# Designing a minibinder against rRNA (guanine-N(2)-)-methyltransferase

The target is a bacterial rRNA (guanine-N(2)-)-methyltransferase.

Target sequence: MCSPALHWILARFFLQHLPHDIEGEIVDLGCGNGVIGLQALEQNPQAEVLFVDESYMAVASSQLNVELNRPQDLACCQFRVNNVLSGFPSDRLHAVLCNPPFHQQHAVTDHLAWQMLRDAKRCLQYGGELRIVGNRHLGYHQKMKKLFGNCELVASNAKFVVLRSVKLR

Starting binder sequence: MSILEQFVDFTLKEHKKAGNTEAAKFALTIQQMYKNGDDIDVIDEAVYEQIKKFQLGKLIDKFIKQ

Structure prediction before any mutation:
Amino acid sequence: MCSPALHWILARFFLQHLPHDIEGEIVDLGCGNGVIGLQALEQNPQAEVLFVDESYMAVASSQLNVELNRPQDLACCQFRVNNVLSGFPSDRLHAVLCNPPFHQQHAVTDHLAWQMLRDAKRCLQYGGELRIVGNRHLGYHQKMKKLFGNCELVASNAKFVVLRSVKLR
Amino acid sequence: MSILEQFVDFTLKEHKKAGNTEAAKFALTIQQMYKNGDDIDVIDEAVYEQIKKFQLGKLIDKFIKQ
């Protein structure tokens, strides 16, 4: 069972370390109520934001939150219920922003973590980035470095990190 | 100690410092649930309810900076 309290705390850290001035398509992957995607709209006024989650209720919540908080940006948003990014076109996205779910005591399964990373890499255009927030000890840095050949520490404190990988090959 | 238990301990200190007796009582109850070894999913829900009920966004921001 995923930890909604911890997910919320991680989201607030992530909000402080999102990219600016991206033009093109940004995905809020595992969007929940859409708070990451909403902030992405604010910081990236030339972008389109896709809110993606496996939960119908999460996607409905994200749409409602855009309608309530940024109705002027609805034309620049899409809302998709989906298994990660299965079936999305390759080499199209400028950024994928992800607050991955995890249980309070451990990360989601290794299989799900790799699926998320591989989907993100496939769907990113060259030069596009994956940005992830997580607990310092969950091992995403190693996985991202292995998959993308690079992984930058955008921000860290004693508990959390924001990691960034760029699709170069 | 888990990140959520650390957060609860932090919020209790901050609520006491602010003189917010109701919020401090809520945080203390959650702290006691940890000490009792209660079901972790029940505790997580209680932490989530504390965040909502007392609008703890700014305390989360302060906790994150540590």
């Amino acid at each position: 069972m995923c930890s909604p309290a911890l997910h919320w705390i991680l989201a607030r850290f992530f909000l402080q370390h999102l990219p600016h001035d991206i033009e093109g398509e940004i995905v809020d992957l595992g969007c929940g109520n859409g708070v990451i995607g909403l902030q992405a709209l604010e910081q990236n006024p030339q972008a389109e934001v896709l809110f993606v989650d496996e939960s119908y209720m999460a996607v409905a919540s994200s749409q409602l939150n855009v309608e309530l908080n940024r109705p002027q940006d609805l034309a620049c948003c899409q809302f998709r219920v989906n298994n990660v990014l299965s079936g999305f076109p390759s080499d199209r996205l400028h950024a994928v922003l992800c607050n991955p779910p995890f249980h309070q005591q451990h990360a989601v399964t290794d299989h799900l973590a790799w699926q998320m990373l591989r989907d993100a890499k496939r769907c990113l255009q060259y030069g596009g980035e994956l940005r992830i927030v997580g607990n310092r000890h969950l091992g995403y840095h190693q996985k991202m470095k292995k998959l993308f050949g690079n992984c930058e520490l955008v921000a860290s404190n004693a508990k959390f990190v924001v990691l960034r990988s760029v699709k170069l090959r | 100690m888990s990140i959520l238990e650390q957060f609860v301990d932090f919020t209790l200190k901050e609520h006491k410092k602010a003189g917010n007796t109701e919020a401090a009582k809520f945080a203390l109850t959650i702290q006691q649930m940890y000490k009792n070894g209660d079901d972790i999913d029940v505790i997580d829900e209680a932490v989530y309810e504390q965040i909502k009920k007392f609008q703890l966004g700014k305390l989360i921001d302060k906790f994150i900076k540590q």

Every structure and every effect on binding described here is computed, and nothing has been measured.

## Trial 1: I3Y and G57Y

What happens if binder residues I3, in helix 1, and G57, in helix 4, both become tyrosine? Predicted binding is much weaker. In the parent sequence, I3 rests against the target's L6 and F160, and the backbone of G57 hydrogen-bonds to the target's R12. With the tyrosines, the binder can no longer be placed reliably on the target. A bulky ring may be hard to fit at either site, but this trial cannot separate the two changes. Both are dropped.

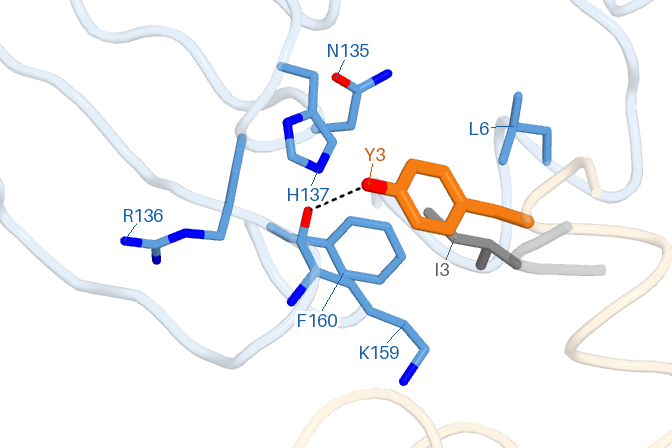
The I3Y change near target residues L6, N135, K159 and F160, with the old side chain in gray, the new one in orange and the target's residues in blue. Here and below, any dashes link polar atoms that lie close in one sampled model; some don't hold up in repeat predictions, and the text doesn't count them.

## Trial 2: L28Q

Does it matter if L28, in the binder's helix 2, becomes a polar glutamine? Predicted affinity is essentially unchanged. Neither side chain makes a lasting contact with the target, which probably explains the indifference. The parent sequence keeps its leucine.

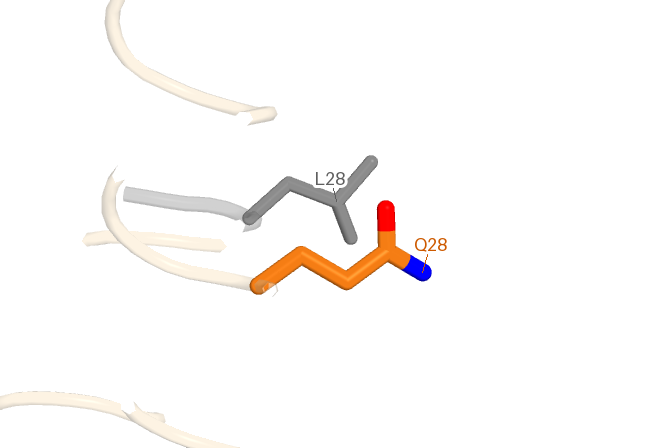
The L28Q change, with no target residue close enough to draw.

## Trial 3: D44W and K52V

Suppose the binder's helix 3 trades two charged residues for hydrophobic ones, through D44W and K52V: what follows? The pair is predicted to impair binding. In the parent sequence, D44 lies against the target's S3 and hydrogen-bonds to it and to the backbone of target A5, while K52 leans on the target's W8. The variant has no dependable bound arrangement. Tryptophan cannot accept hydrogen bonds as aspartate does, so D44W is a reasonable suspect, though this trial alone cannot assign the loss. The pair is not kept.

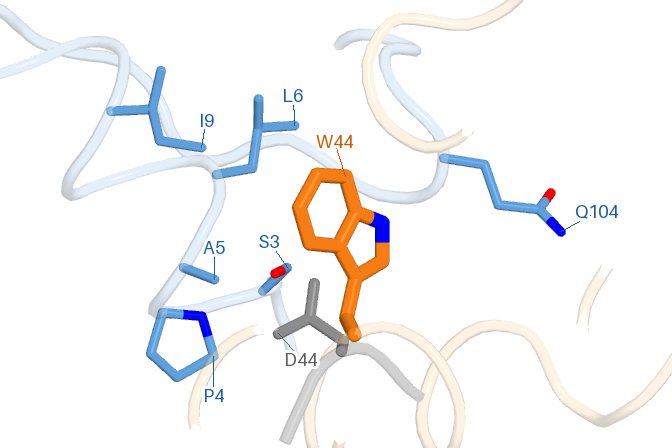
The D44W change among target residues S3, P4, A5, L6, I9 and Q104.

## Trial 4: L12A

What does trimming the binder's L12, in helix 1, to alanine do? It leaves predicted binding about where it was. Neither residue steadily touches the target, so the missing carbons apparently cost the interface nothing. The parent sequence stays as it is.

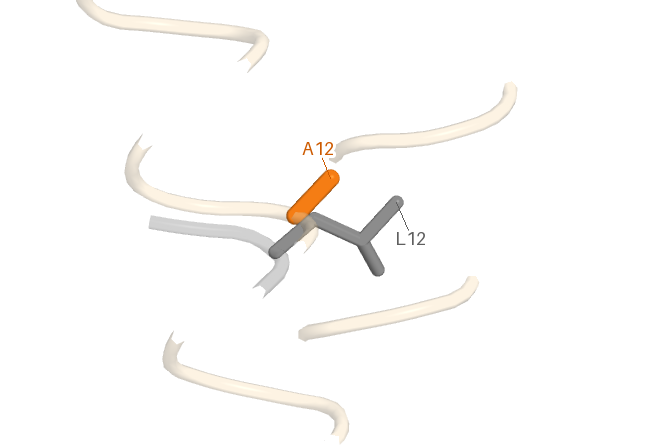
The L12A change, with no target residue within drawing range.

## Trial 5: F63E

How does the binder fare with glutamate in place of F63 in helix 4? The result is a large predicted loss. F63 packs against the target's K159, and one might imagine glutamate forming a salt bridge with that lysine, yet the variant finds no well-defined position on the target. Much of a lysine side chain is hydrocarbon, and the likely reading is that this spot suits a broad nonpolar ring better than a charge. F63 stays.

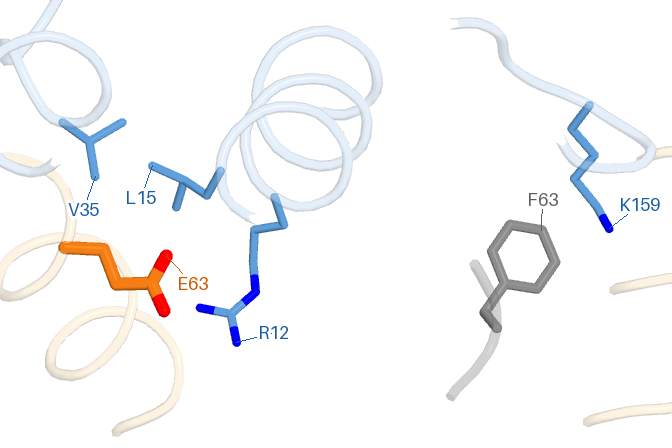
The F63E variant laid onto the earlier design's pose, near target residues R12, L15, V35 and K159.

## Trial 6: A46V

What comes of enlarging A46, in the binder's helix 3, to valine? Predicted affinity increases. Neither alanine nor valine holds a contact with the target, so direct packing does not explain the gain.

The differences lie elsewhere. Binder D44 now packs against target A5 and hydrogen-bonds to the backbone of target L6, and binder F63 reaches target I9. Meanwhile, binder L4 loses touch with the target's L6 and Q104, and binder Y34 gives up its hydrogen bond to that glutamine. Valine may alter how the binder's helices sit together and so adjust their fit to the target. A46V joins the parent sequence.

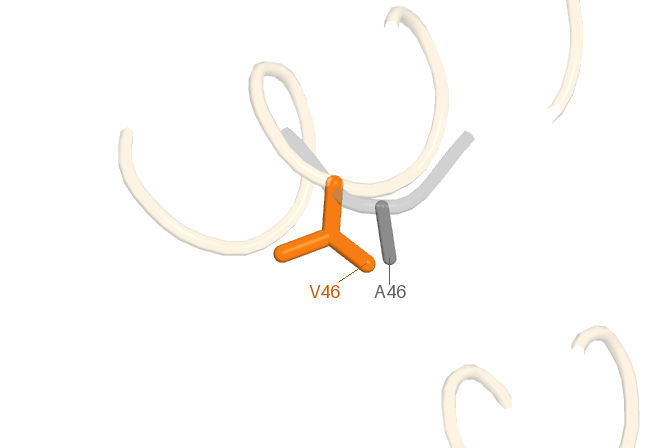
The A46V change, with no target residue near enough to appear.

## Trial 7: D9N

Is there any effect from neutralizing the binder's D9, in helix 1, to asparagine? The change is predicted to be roughly neutral for binding. This position has no persistent target partner in either form, so its charge seems to matter little. The aspartate is retained.

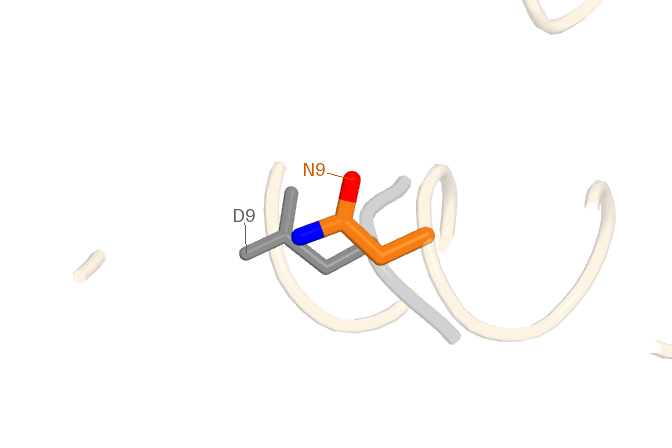
The D9N change, with no target residue close enough to show.

## Trial 8: K52V

What does K52V, in the binder's helix 3, do when made alone? It is predicted to improve binding. Lysine and valine both lie against the target's W8, so the partner is the same. Plausibly, a compact hydrophobic group suits the indole ring better than a long, flexible chain with a charged tip. This also points to D44W as the source of the loss in trial 3, although the parent sequence has since acquired A46V. K52V is carried forward.

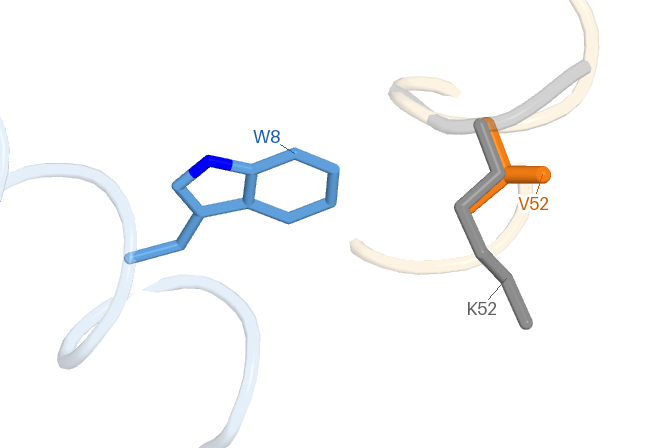
The K52V change beside target residue W8.

## Trial 9: D44Q

What if the binder's D44, in helix 3, stays polar but becomes glutamine? Predicted affinity decreases sharply. The aspartate nestles against the target's S3 and A5 and hydrogen-bonds to the backbone of A5 and L6, near the start of a target helix. Glutamine keeps only the packing against S3. New contacts from binder I3 to target N135 and from binder L4 to target L6 do not make up the difference.

The first turn of a helix exposes backbone NH groups, natural partners for a carboxylate. Glutamine is both longer and uncharged, and either could spoil that fit. The parent sequence keeps D44.

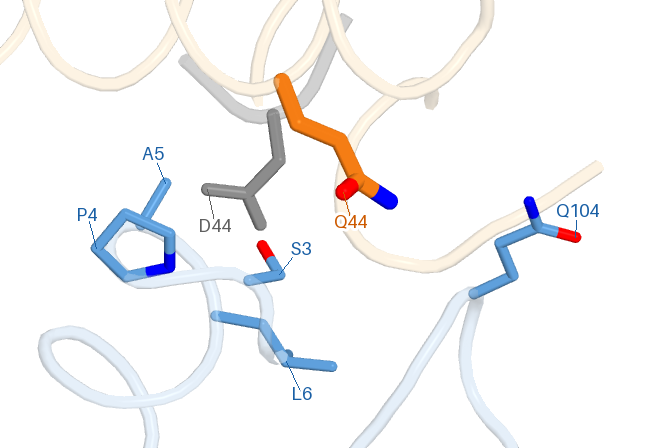
The D44Q change near target residues S3, P4, A5, L6 and Q104.

## Trial 10: D44N

And what of asparagine, nearly the size of aspartate, at the same binder position? It is expected to hurt binding severely. N44 only grazes the target's S3 and A5, and the backbone hydrogen bonds are gone. Binder F63 also loses target I9, while binder I3 and L4 gain the same contacts as in the previous trial.

Extra length therefore cannot be the whole explanation. Tryptophan, glutamine and asparagine all lack the carboxylate, which suggests that its negative charge and paired acceptor oxygens are what this site needs. D44 remains.

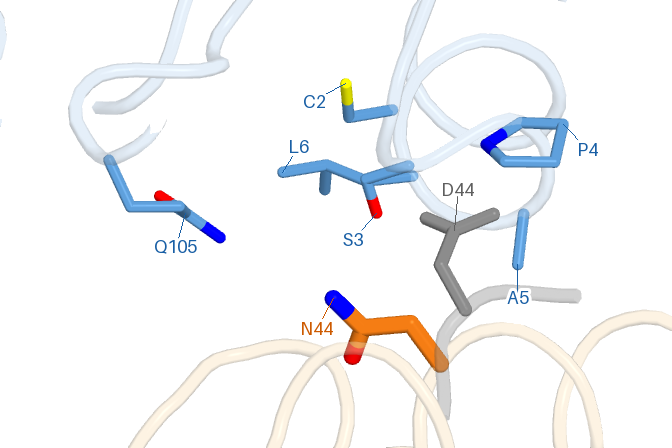
The D44N change near target residues C2, S3, P4, A5, L6 and Q105.

## Trial 11: H15N and D41Y

Where do H15N in the binder's helix 1 and D41Y in its helix 3 lead? Together they give a predicted gain. Position 15 has no steady contact with the target before or after. D41 has none either, but Y41 packs against the target's C2 and Q104, and binder I3 picks up target N135.

The tyrosine ring seems to extend the interface onto target loops that the short aspartate does not engage. That makes D41Y the more visible contributor, but neither change is tested alone, so the credit belongs to the pair. Both enter the parent sequence.

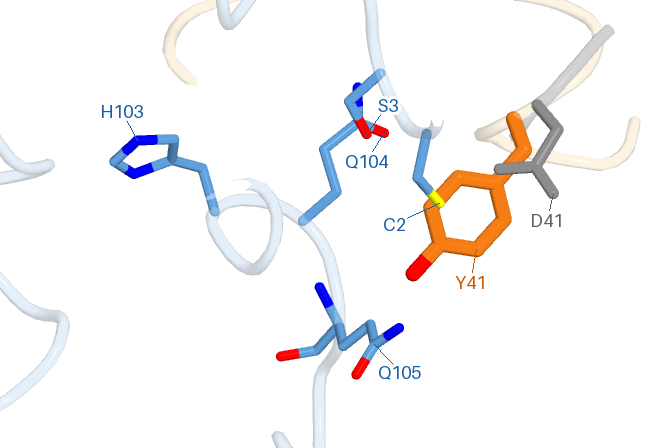
The D41Y change near target residues C2, S3, H103, Q104 and Q105.

## Trial 12: I40T and F63N

How does the binder respond to smaller, polar residues at I40 in helix 3 and F63 in helix 4? With I40T and F63N, predicted binding is far weaker. In the parent sequence, I40 touches the target's Q104, and F63 lies against its I9 and K159. The variant's placement is too uncertain to reveal new contacts. Lost hydrophobic packing is a plausible cause and would agree with F63E, but the share due to I40T is unknown. Neither change is kept.

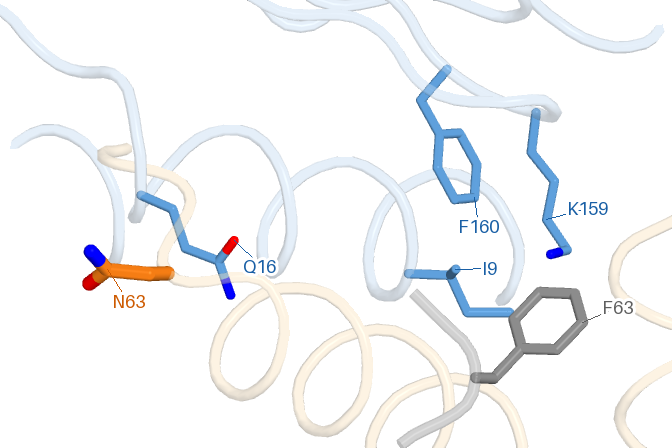
The F63N change, with the variant laid onto the earlier design's pose, near target residues I9, Q16, K159 and F160.

## Trial 13: K35R

Does arginine behave differently from lysine at binder position 35, in helix 2? Predicted affinity hardly moves. The positive charge is preserved, and neither residue consistently reaches the target. The parent sequence retains K35.

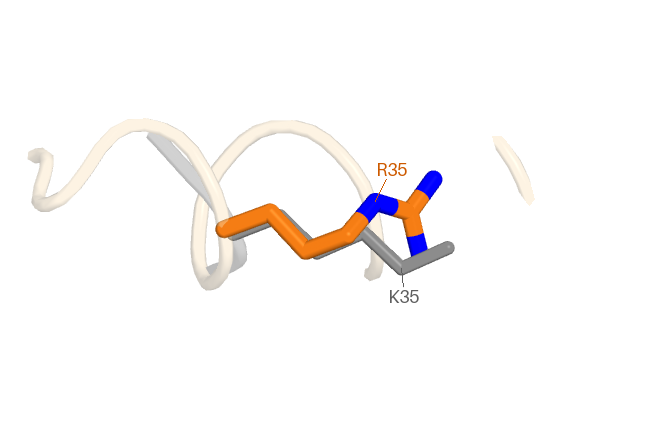
The K35R change, with no target residue near enough to draw.

## Trial 14: Y48E

What follows when Y48, in the binder's helix 3, becomes glutamate? The change is predicted to impair binding greatly. Tyrosine covers the target's P4, A5 and W8, whereas glutamate touches only P4. The neighbors shift too: binder Y41 loses target C2, and binder D44 gains a hydrogen bond to target S3 but loses its packing on target A5 and its bond to the backbone of target L6.

The ring probably both covers a nonpolar patch, where a charge is costly to bury, and helps keep helix 3 seated. Y48 stays.

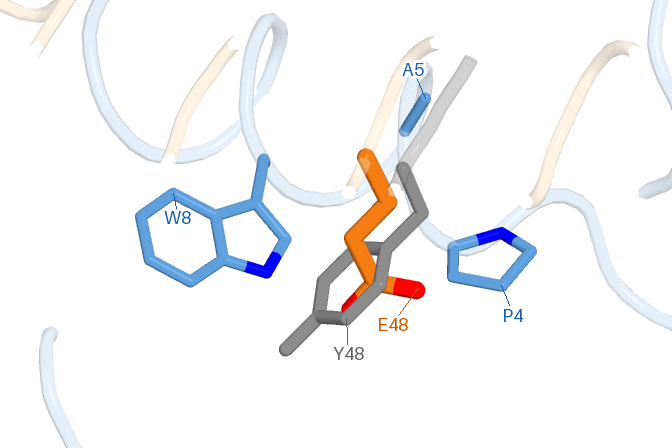
The Y48E change beside target residues P4, A5 and W8.

## Trial 15: D9N and Y34F

What if D9N, in the binder's helix 1, is combined with Y34F in helix 2? No appreciable difference in binding is predicted. Neither position has a stable target contact before or after. The hydrogen bond from Y34 to the target's Q104 has been absent since A46V, which may be why the hydroxyl is dispensable. The parent sequence is unchanged.

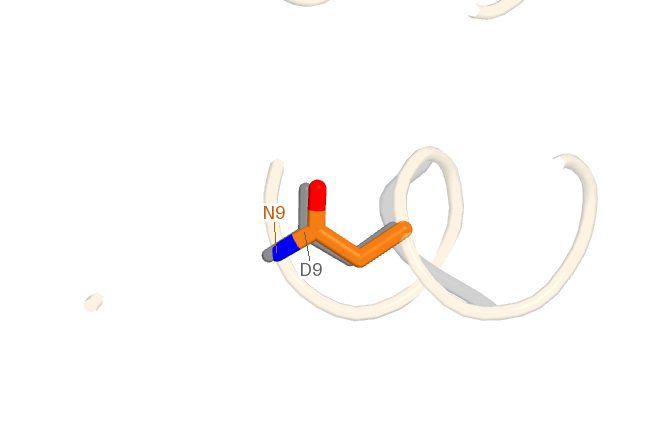
The D9N change, with no target residue lying close enough to be drawn.

## Trial 16: D61T

What does threonine do in place of D61, in the binder's helix 4? It brings a large predicted loss. D61 forms a salt bridge with the target's R12, and the variant has no trustworthy bound position. A neutral threonine cannot replace that charge pairing, and its branched side chain may also sit less comfortably in the helix. D61 is kept.

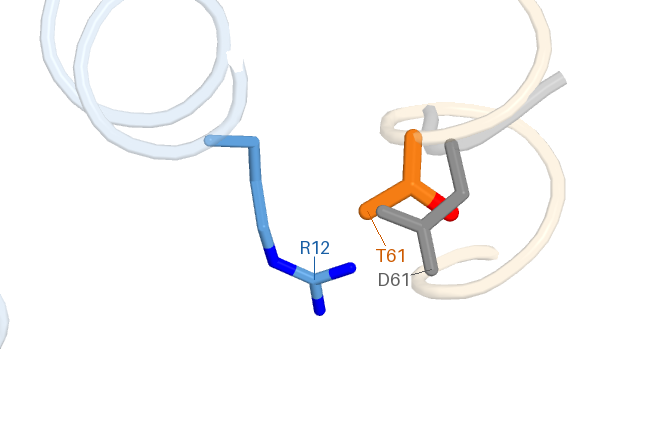
The D61T variant laid onto the earlier design's pose, beside target residue R12.

## The resulting design: H15N, D41Y, A46V and K52V

The best design carries H15N, D41Y, A46V and K52V. Its predicted binding is much stronger than that of the starting design, and its interface is modelled with confidence.

Final binder sequence: MSILEQFVDFTLKENKKAGNTEAAKFALTIQQMYKNGDDIYVIDEVVYEQIVKFQLGKLIDKFIKQ

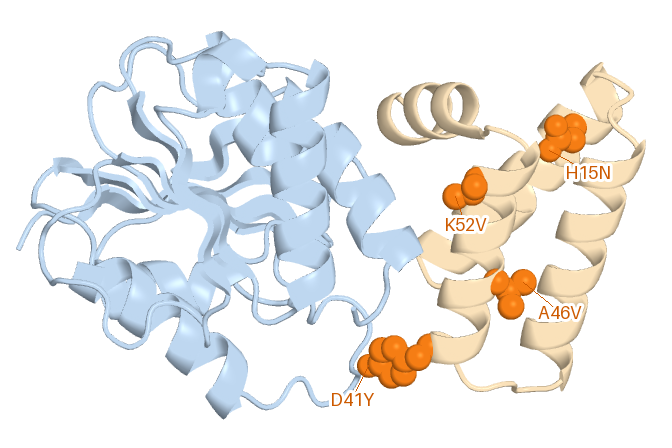
The whole final complex, with the target in pale blue, the binder in pale orange and the side chains that differ from the start as orange spheres.

So what does this target want from a binder? In the binder's helix 3, the predictions favor aspartate at 44, hydrogen-bonded to the backbone of target A5 and L6 and, in the final model, to target Q104. They favor tyrosine at 48, over the target's P4, A5 and W8, and a compact hydrophobic residue at 52 against the same tryptophan. Valine at 46 appears to help indirectly, and tyrosine at 41, tested only alongside H15N, adds packing on the target's loops.

In helix 4, the predictions favor an aromatic ring at 63, against target I9 and K159, and aspartate at 61, paired with target R12. Binder G57, I60 and I64 gather around that same arginine. Binder I3, L4, F7, I40, V47 and I51 supply further nonpolar packing, though none is tested alone.

The predictions argue against removing the carboxylates at binder positions 44 and 61, replacing the rings at 48 and 63 with charged or small polar groups, and placing tyrosines at 3 and 57 together. The changes tried at 9, 12, 28, 34 and 35 make little predicted difference. What the predictions favor is a binder that preserves its acidic anchors and builds close nonpolar packing around them.